Scientist: The target is a globin-like protein from an Oceanospirillaceae bacterium, possibly a single domain of it, and the binder is a 63-residue minibinder.

Target sequence: MIETVQQSSKQTFYEMLGGEQVVYELVEHFYDIVETDLIGEPVHVLHQQGMGINHLRQAQFEYLSGFLGGPQLYIERYGHSINRKIHEHLEIGTPEIEAWLKCMAKAIDKTGVSAGAQQQLMTVFKHAAKKLNTAKD

Starting binder: QPPMTFEEAEEKILEKIRSGDASFEELMRIIRDYLQSADPEQSLEDYLKLAAIVAMYFWLFGH

Here is the predicted structure of the unmutated complex.
Amino acid sequence: MIETVQQSSKQTFYEMLGGEQVVYELVEHFYDIVETDLIGEPVHVLHQQGMGINHLRQAQFEYLSGFLGGPQLYIERYGHSINRKIHEHLEIGTPEIEAWLKCMAKAIDKTGVSAGAQQQLMTVFKHAAKKLNTAKD
Amino acid sequence: QPPMTFEEAEEKILEKIRSGDASFEELMRIIRDYLQSADPEQSLEDYLKLAAIVAMYFWLFGH
Repeated sequence: MIETVQQSSKQTFYEMLGGEQVVYELVEHFYDIVETDLIGEPVHVLHQQGMGINHLRQAQFEYLSGFLGGPQLYIERYGHSINRKIHEHLEIGTPEIEAWLKCMAKAIDKTGVSAGAQQQLMTVFKHAAKKLNTAKD
Repeated sequence: QPPMTFEEAEEKILEKIRSGDASFEELMRIIRDYLQSADPEQSLEDYLKLAAIVAMYFWLFGH
């Protein structure tokens, strides 16, 4: 009964991408590229300062699912969120952001999402990168 | 209560990030508050833009 209202025009991006399976594959592809491709080296170095690779994959899958409008799979992973002391006034360096974008672009391509979805994702991530880069000044 | 504009929401998120005193919950609350008054036809793109800032920041620095 209530599910028939879901046919309105408000489809979540999670649903548009293909839901849980696509988000899982995207995260797996992203981290595989970060860990094995030279383009990922600046991101890989950052991640090696953290809690370990398996923890990162699961955490980012949980974040991305909720972020895209899917199920909230995390509890309070960052309830102590920036408490790791990494970055009160840290400038986000251009090499790390550029590497992140390249890895994400490759990962999205490997998932096989539609060309429109791929363009939309990269447009918003490039917008975010621009905002984070200019925020320091 | 006047509706928050997209630019105001974006700047609030960026200010929290610059200060280094941002929690995920606070950043997502800003997005949610903005979306309560946003035009439904525009809310997906607006959400994705704001959420991508938070995601990129968290993925780079929130480990």

What is the site like?

Colleague: It is mostly helical, with many aromatic and aliphatic side chains and some polar ones. The binder meets it mainly through helix 3. Every structure and binding effect we discuss is a computed prediction, not a measurement.

Scientist: Binder A55, in helix 3, rests against target F67. Is A55Y an improvement or a regression in binding?

Colleague: A predicted improvement, so this mutant becomes the parent sequence for later swaps. The tyrosine keeps target F67 and adds Y63 and L64, probably filling hydrophobic space that alanine leaves empty.

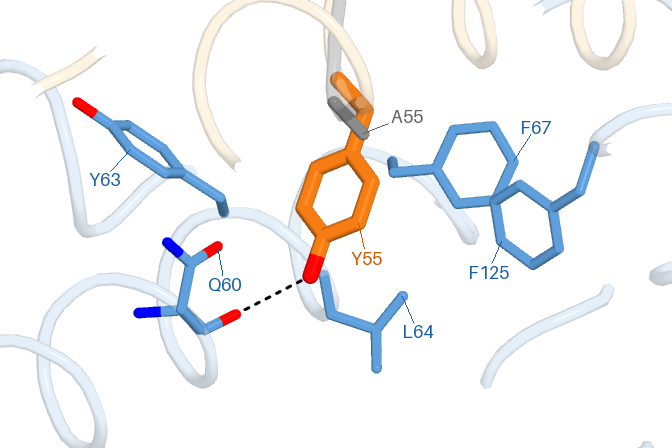
A55Y near target Q60, Y63, L64, F67 and F125, with the old side chain gray, the new one orange and target residues blue. Each close-up shows one of several predicted models, with close polar atoms joined by dashes; a bond that most other predictions lack is treated as absent in the text.

Scientist: Binder loop residue S23 grazes target N83, and A52 in helix 3 meets target F67, V124 and F125. Which binds more tightly, S23T/A52M or the parent sequence?

Colleague: Neither; they look equivalent in the predictions, so the parent stays. T23 touches target S81 and M52 adds target A128, but the extra contact brings no evident gain.

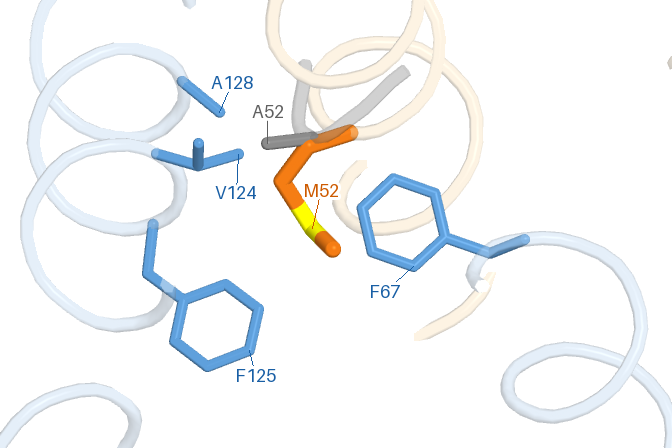
A52M beside target F67, V124, F125 and A128.

Scientist: Binder D21, in the same loop, brushes target H87, and L60 in helix 3 lies against target W100. How would affinity compare with D21E/L60M?

Colleague: Predicted affinity is roughly unchanged, and neither swap is kept. E21 has no lasting partner, while M60 meets target E96 and W100. Methionine plausibly serves as a similarly sized stand-in for leucine.

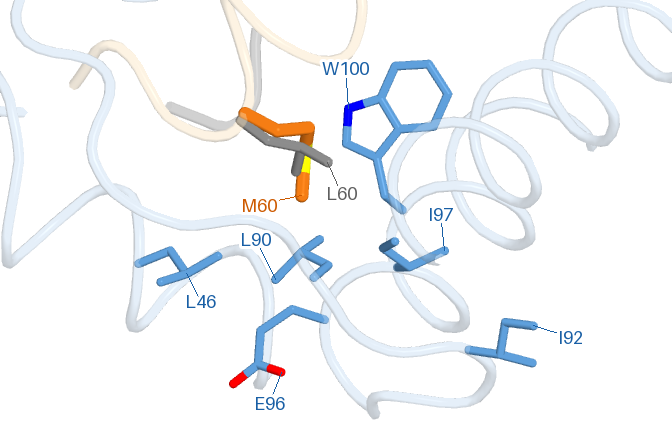
L60M among target L46, I92, E96, I97 and W100.

Scientist: Binder L14, in helix 1, leans on target K131. True or false: L14F would boost affinity.

Colleague: False; predicted affinity goes down, so leucine stays. The ring touches target K131, L132 and A135, but binder I53 loses target L132. The bulkier residue may disturb its neighbor's packing.

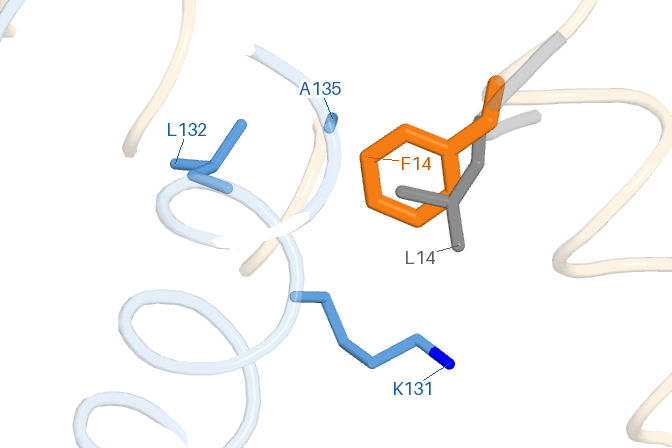
L14F beside target K131, L132 and A135.

Scientist: Back to binder S23 and its light contact with target N83. Does S23Y cost us anything?

Colleague: No cost; modelled binding holds, and the parent is unchanged. Tyrosine settles more fully against target N83, a polar partner that may offer a ring little reward.

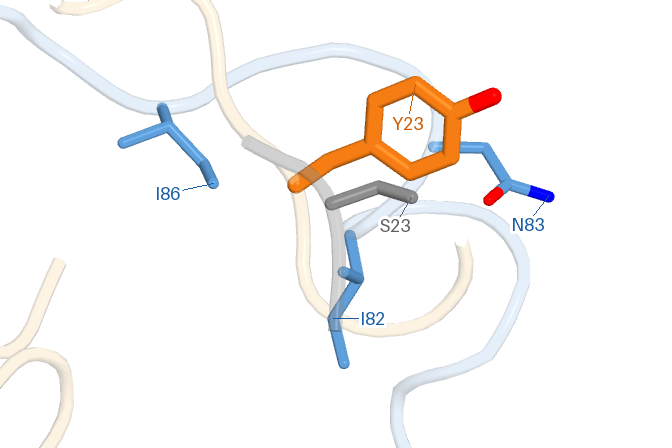
S23Y near target I82, N83 and I86.

Scientist: In helix 3, binder W59 contacts target F30, Y31, Q60, W100 and M104, with a hydrogen bond to Y31. Binder F61 meets target L90 and I92. Is W59S/F61I an improvement or a regression?

Colleague: An improvement in predicted binding, and both swaps join the parent sequence. S59 touches and hydrogen-bonds to target W100, and its backbone bonds to target H47. I61 only skims target I86, L90 and I92. Binder Y55 gains target W100 and F125, while binder M56 trades target F125 for L101. Less bulk may let the helix seat better, though neither swap can be credited alone.

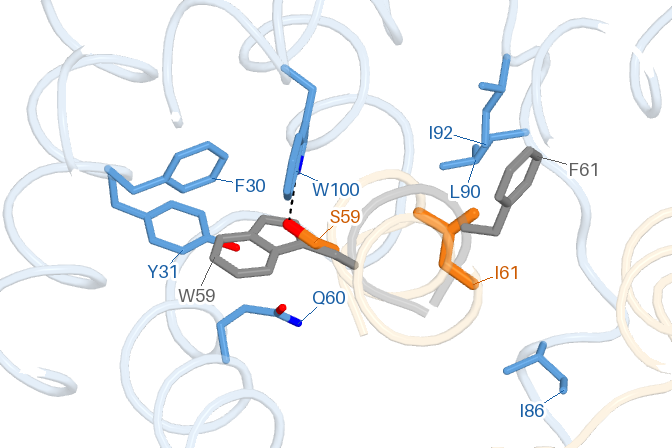
W59S/F61I with target F30, Y31, Q60, I86, L90, I92 and W100.

Scientist: In helix 2, binder F24 sits against target Y63 and Y74, while binder M28 has no stable contact. Which binds more tightly, F24A/M28E or the parent sequence?

Colleague: They are predicted to be equivalent, so we keep the parent. A24 retains target Y74 and E28 reaches target I75. The ring at 24 seems dispensable, at least in this pairing.

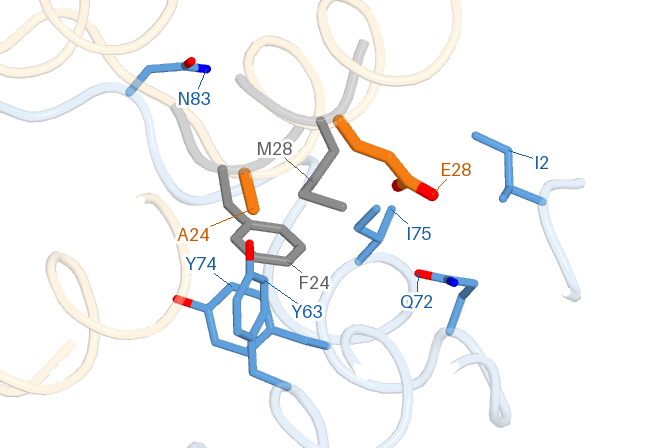
F24A/M28E near target Y63, Y74 and I75.

Scientist: Binder A52 contacts target F67, V124 and F125, and binder I61 skims target I86, L90 and I92. Imagine a mutant differing only by A52G/I61A. How would its affinity compare?

Colleague: Comparable, by prediction, and it isn't carried forward. G52 just brushes target F67, V124 and A128, as A61 does target H87, L90 and I92. Neither original side chain appears essential.

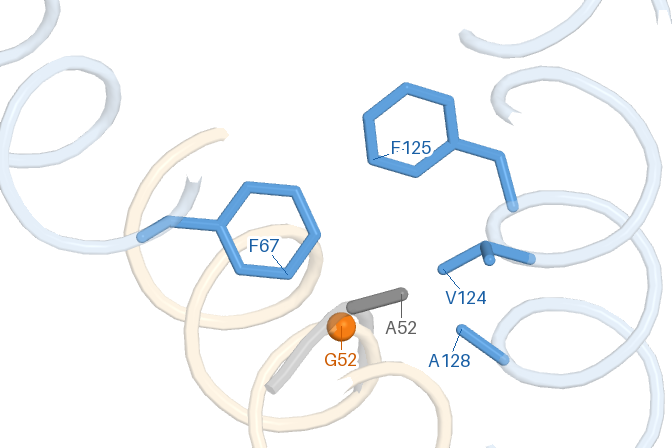
A52G facing target F67, V124, F125 and A128.

Scientist: Binder F58, in helix 3, lies against target Y63. True or false: F58M would raise affinity.

Colleague: False; computed affinity stays level, and F58 remains. Methionine also contacts target Y63, suggesting that nonpolar contact suffices there without a ring.

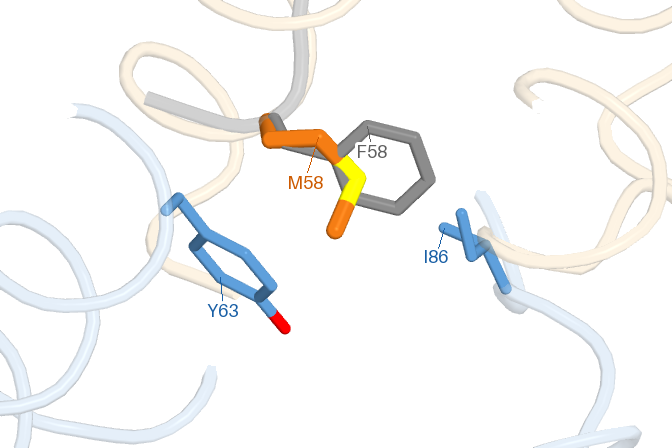
F58M beside target Y63 and I86.

Scientist: Binder F24 touches target Y63 and Y74, and binder L60 now nestles among target L46, I92, E96, I97 and W100. Does F24L/L60F cost us anything?

Colleague: Yes, predicted binding weakens, so both swaps are dropped. L24 adds target F67 and F60 adds target V43, but the binder shifts. Despite new salt bridges to target K85, binder L48 and A52 lose target F67, and binder M56 loses target L101. Since position 24 tolerates alanine in another mutant, crowding by F60 is my suspicion, though it isn't isolated.

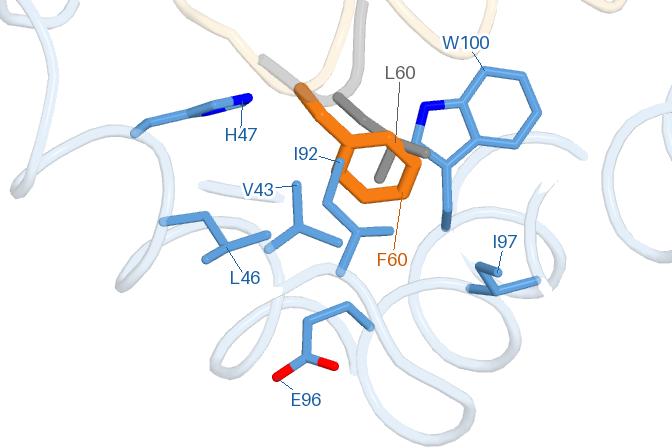
L60F among target V43, L46, I92, E96, I97 and W100.

Scientist: Binder L14 contacts target K131, and the backbone of binder loop residue G20 hydrogen-bonds to target H87. Is L14V/G20R an improvement or a regression?

Colleague: Neither; it is predicted to perform on par, so the parent stands. V14 touches target A135 instead, while R20 lies against target E88 and bonds to the backbone of E88 and L90. Gains and losses may cancel.

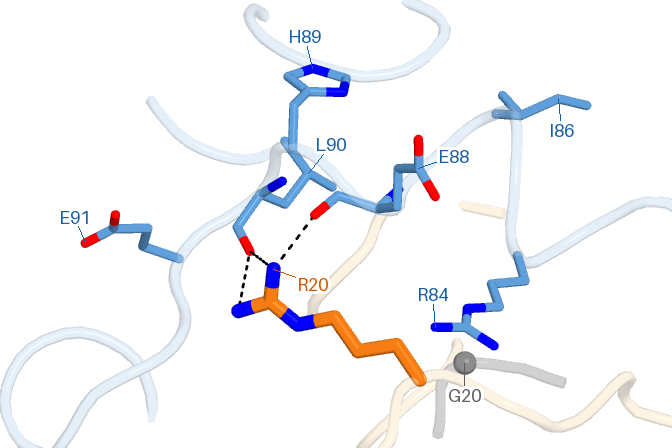
G20R near target E88, H89 and L90.

Scientist: Binder M56, in helix 3, is surrounded by target W100, L101, A128, A129 and L132, and binder F24 meets target Y63 and Y74. Which binds more tightly, F24A/M56R or the parent sequence?

Colleague: The parent, by a large predicted margin, and it stays. The mutant has no reliable bound arrangement, so its contacts can't be described. F24A is tolerated alongside M28E, which points to M56R, probably because it forces a charge into a hydrophobic pocket.

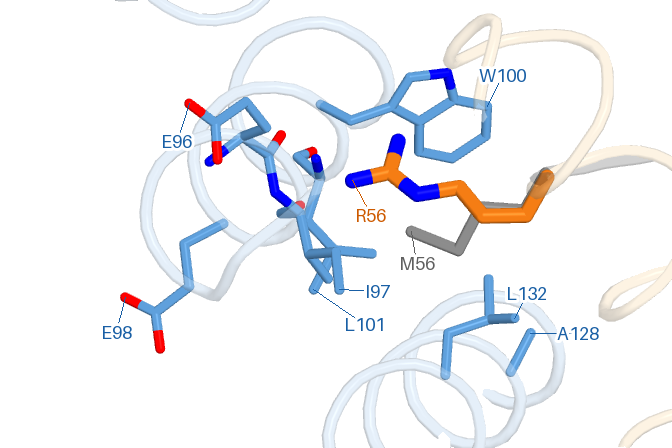
M56R laid onto the parent's pose, near target W100, L101, A128 and L132.

Scientist: Binder S19, in helix 1, has no regular partner, and binder S23 grazes target N83. How would affinity compare for S19K/S23T?

Colleague: It is expected to be about the same, and neither swap is adopted. Neither new residue holds a target contact, which probably explains the indifference.

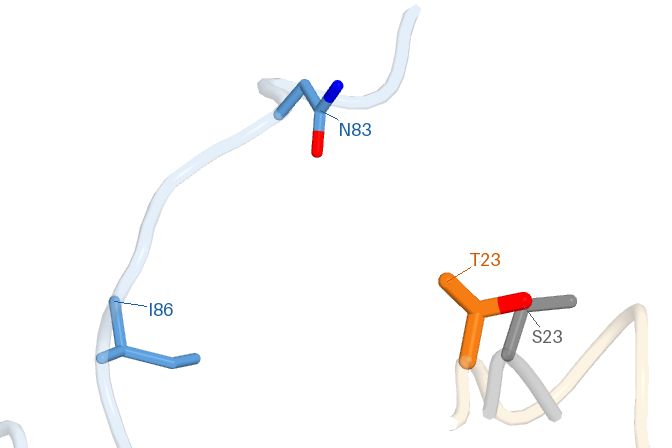
S23T near target N83 and I86.

Scientist: Binder E10, in helix 1, hydrogen-bonds to target H127 and lies along target K131 in a salt bridge. Binder E25, in helix 2, brushes target I75 and H80. True or false: E10K/E25V would boost affinity.

Colleague: False; modelled affinity falls, and we keep the parent. K10 still touches target K131, but loses both polar interactions and brings like charges together. V25 only skims target Y78 and G79. The charge reversal is the likelier cause, though the swaps come together.

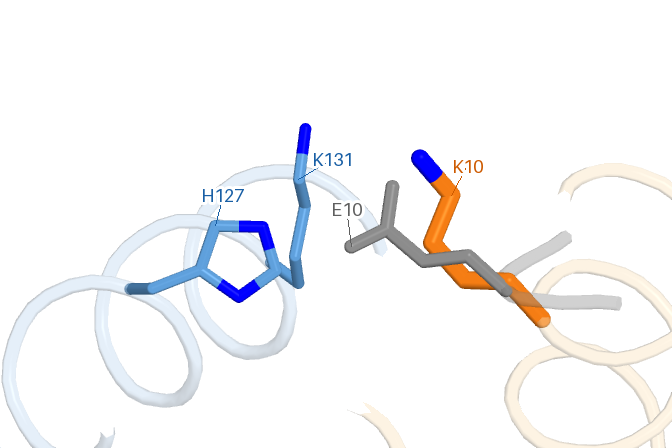
E10K beside target H127 and K131.

Scientist: Early in helix 3, binder S43 has no settled contact and binder L44 grazes target Q120. Does S43W/L44F cost us any binding?

Colleague: No, it gains predicted binding and becomes the parent sequence. F44 rests against target F13, while W43 finds no steady partner. The new aromatic pairing may extend the interface, but I can't exclude a contribution from W43.

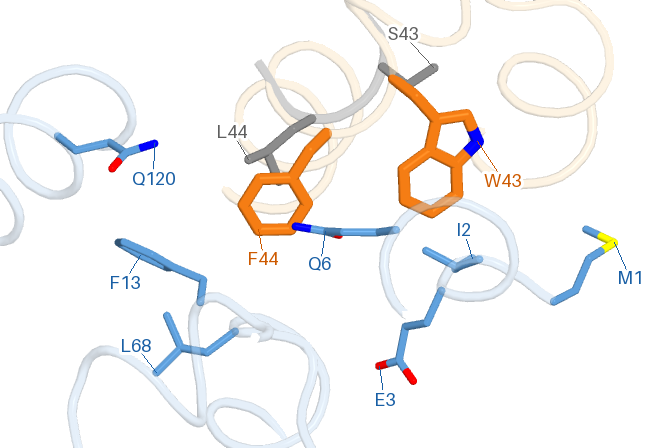
S43W/L44F near target I2, Q6, F13, L68 and Q120.

Scientist: Binder L14 now touches target K131 and A135, and Y57 in helix 3 meets target L132. Is L14M/Y57I an improvement or a regression?

Colleague: Neither; computed binding is on par, so the parent remains. M14 contacts target K131 and L132, and I57 contacts target I82 and L132. Binder I53 again loses target L132, so that loss alone may not explain the L14F result.

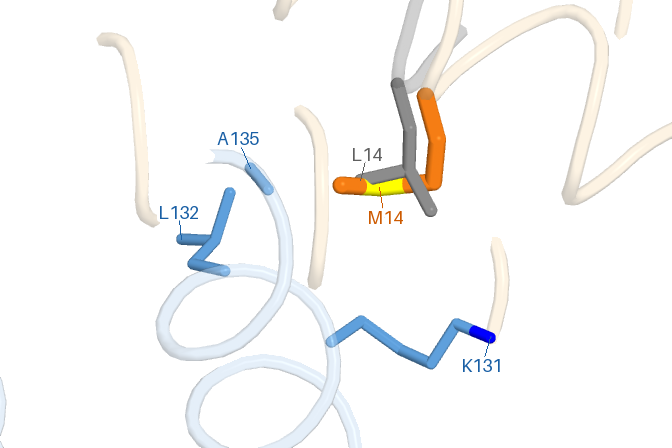
L14M beside target K131, L132 and A135.

Scientist: Binder Y47, in helix 3, leans on target F67 and hydrogen-bonds to the backbone of target G66 and F67. Which binds more tightly, Y47F or the parent sequence?

Colleague: The parent does in the predictions, so tyrosine stays. Phenylalanine still touches target F67 but lacks the hydroxyl for those bonds, which likely accounts for the decline. Binder D21 also loses its salt bridge to target R84.

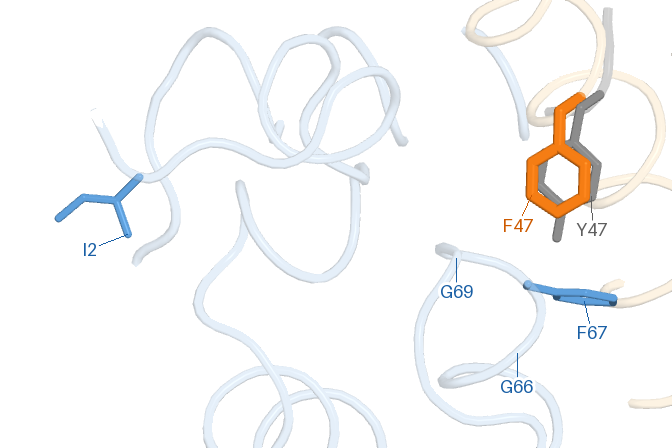
Y47F beside target G66, F67 and G69.

Scientist: Which design comes out best overall?

Colleague: The one carrying S43W/L44F/A55Y/W59S/F61I. It is predicted to bind far better than the start, with a confidently modelled interface.

Its sequence: QPPMTFEEAEEKILEKIRSGDASFEELMRIIRDYLQSADPEQWFEDYLKLAAIVYMYFSLIGH

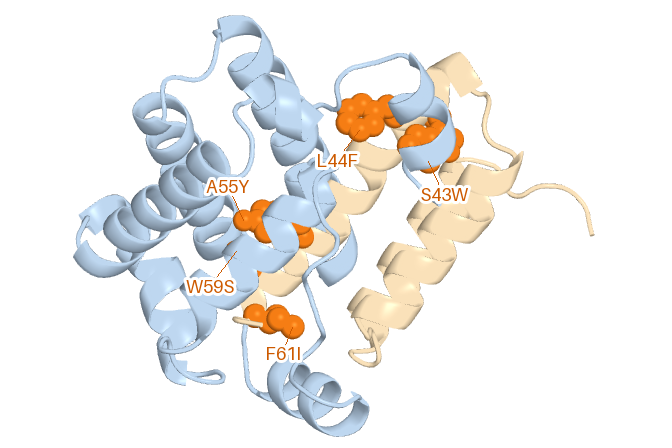
The final complex, with the target pale blue, the binder pale orange and side chains that differ from the start as orange spheres.

Scientist: So what does this target want from a binder?

Colleague: The predictions favor a largely hydrophobic helix 3 with well-fitted side chains. That means tyrosine at binder 55 against target Y63, L64 and F67, methionine at 56 between target W100 and L132, and leucine or methionine at 60. They favor the smaller serine and isoleucine at 59 and 61 as a pair, and likewise aromatics at 43 and 44, where F44 reaches target F13.

They also favor specific polar partners: the binder's Y47 hydroxyl for the target backbone at G66 and F67, and probably its E10 carboxylate for target H127 and K131.

Avoid phenylalanine at binder 14 or 47 and, judging from paired swaps, positive charge at 10 or 56 and a bulky ring at 60. The swaps tried at 19 to 21, 23, 52, 57 and 58 leave predicted binding about level, even when they add contacts.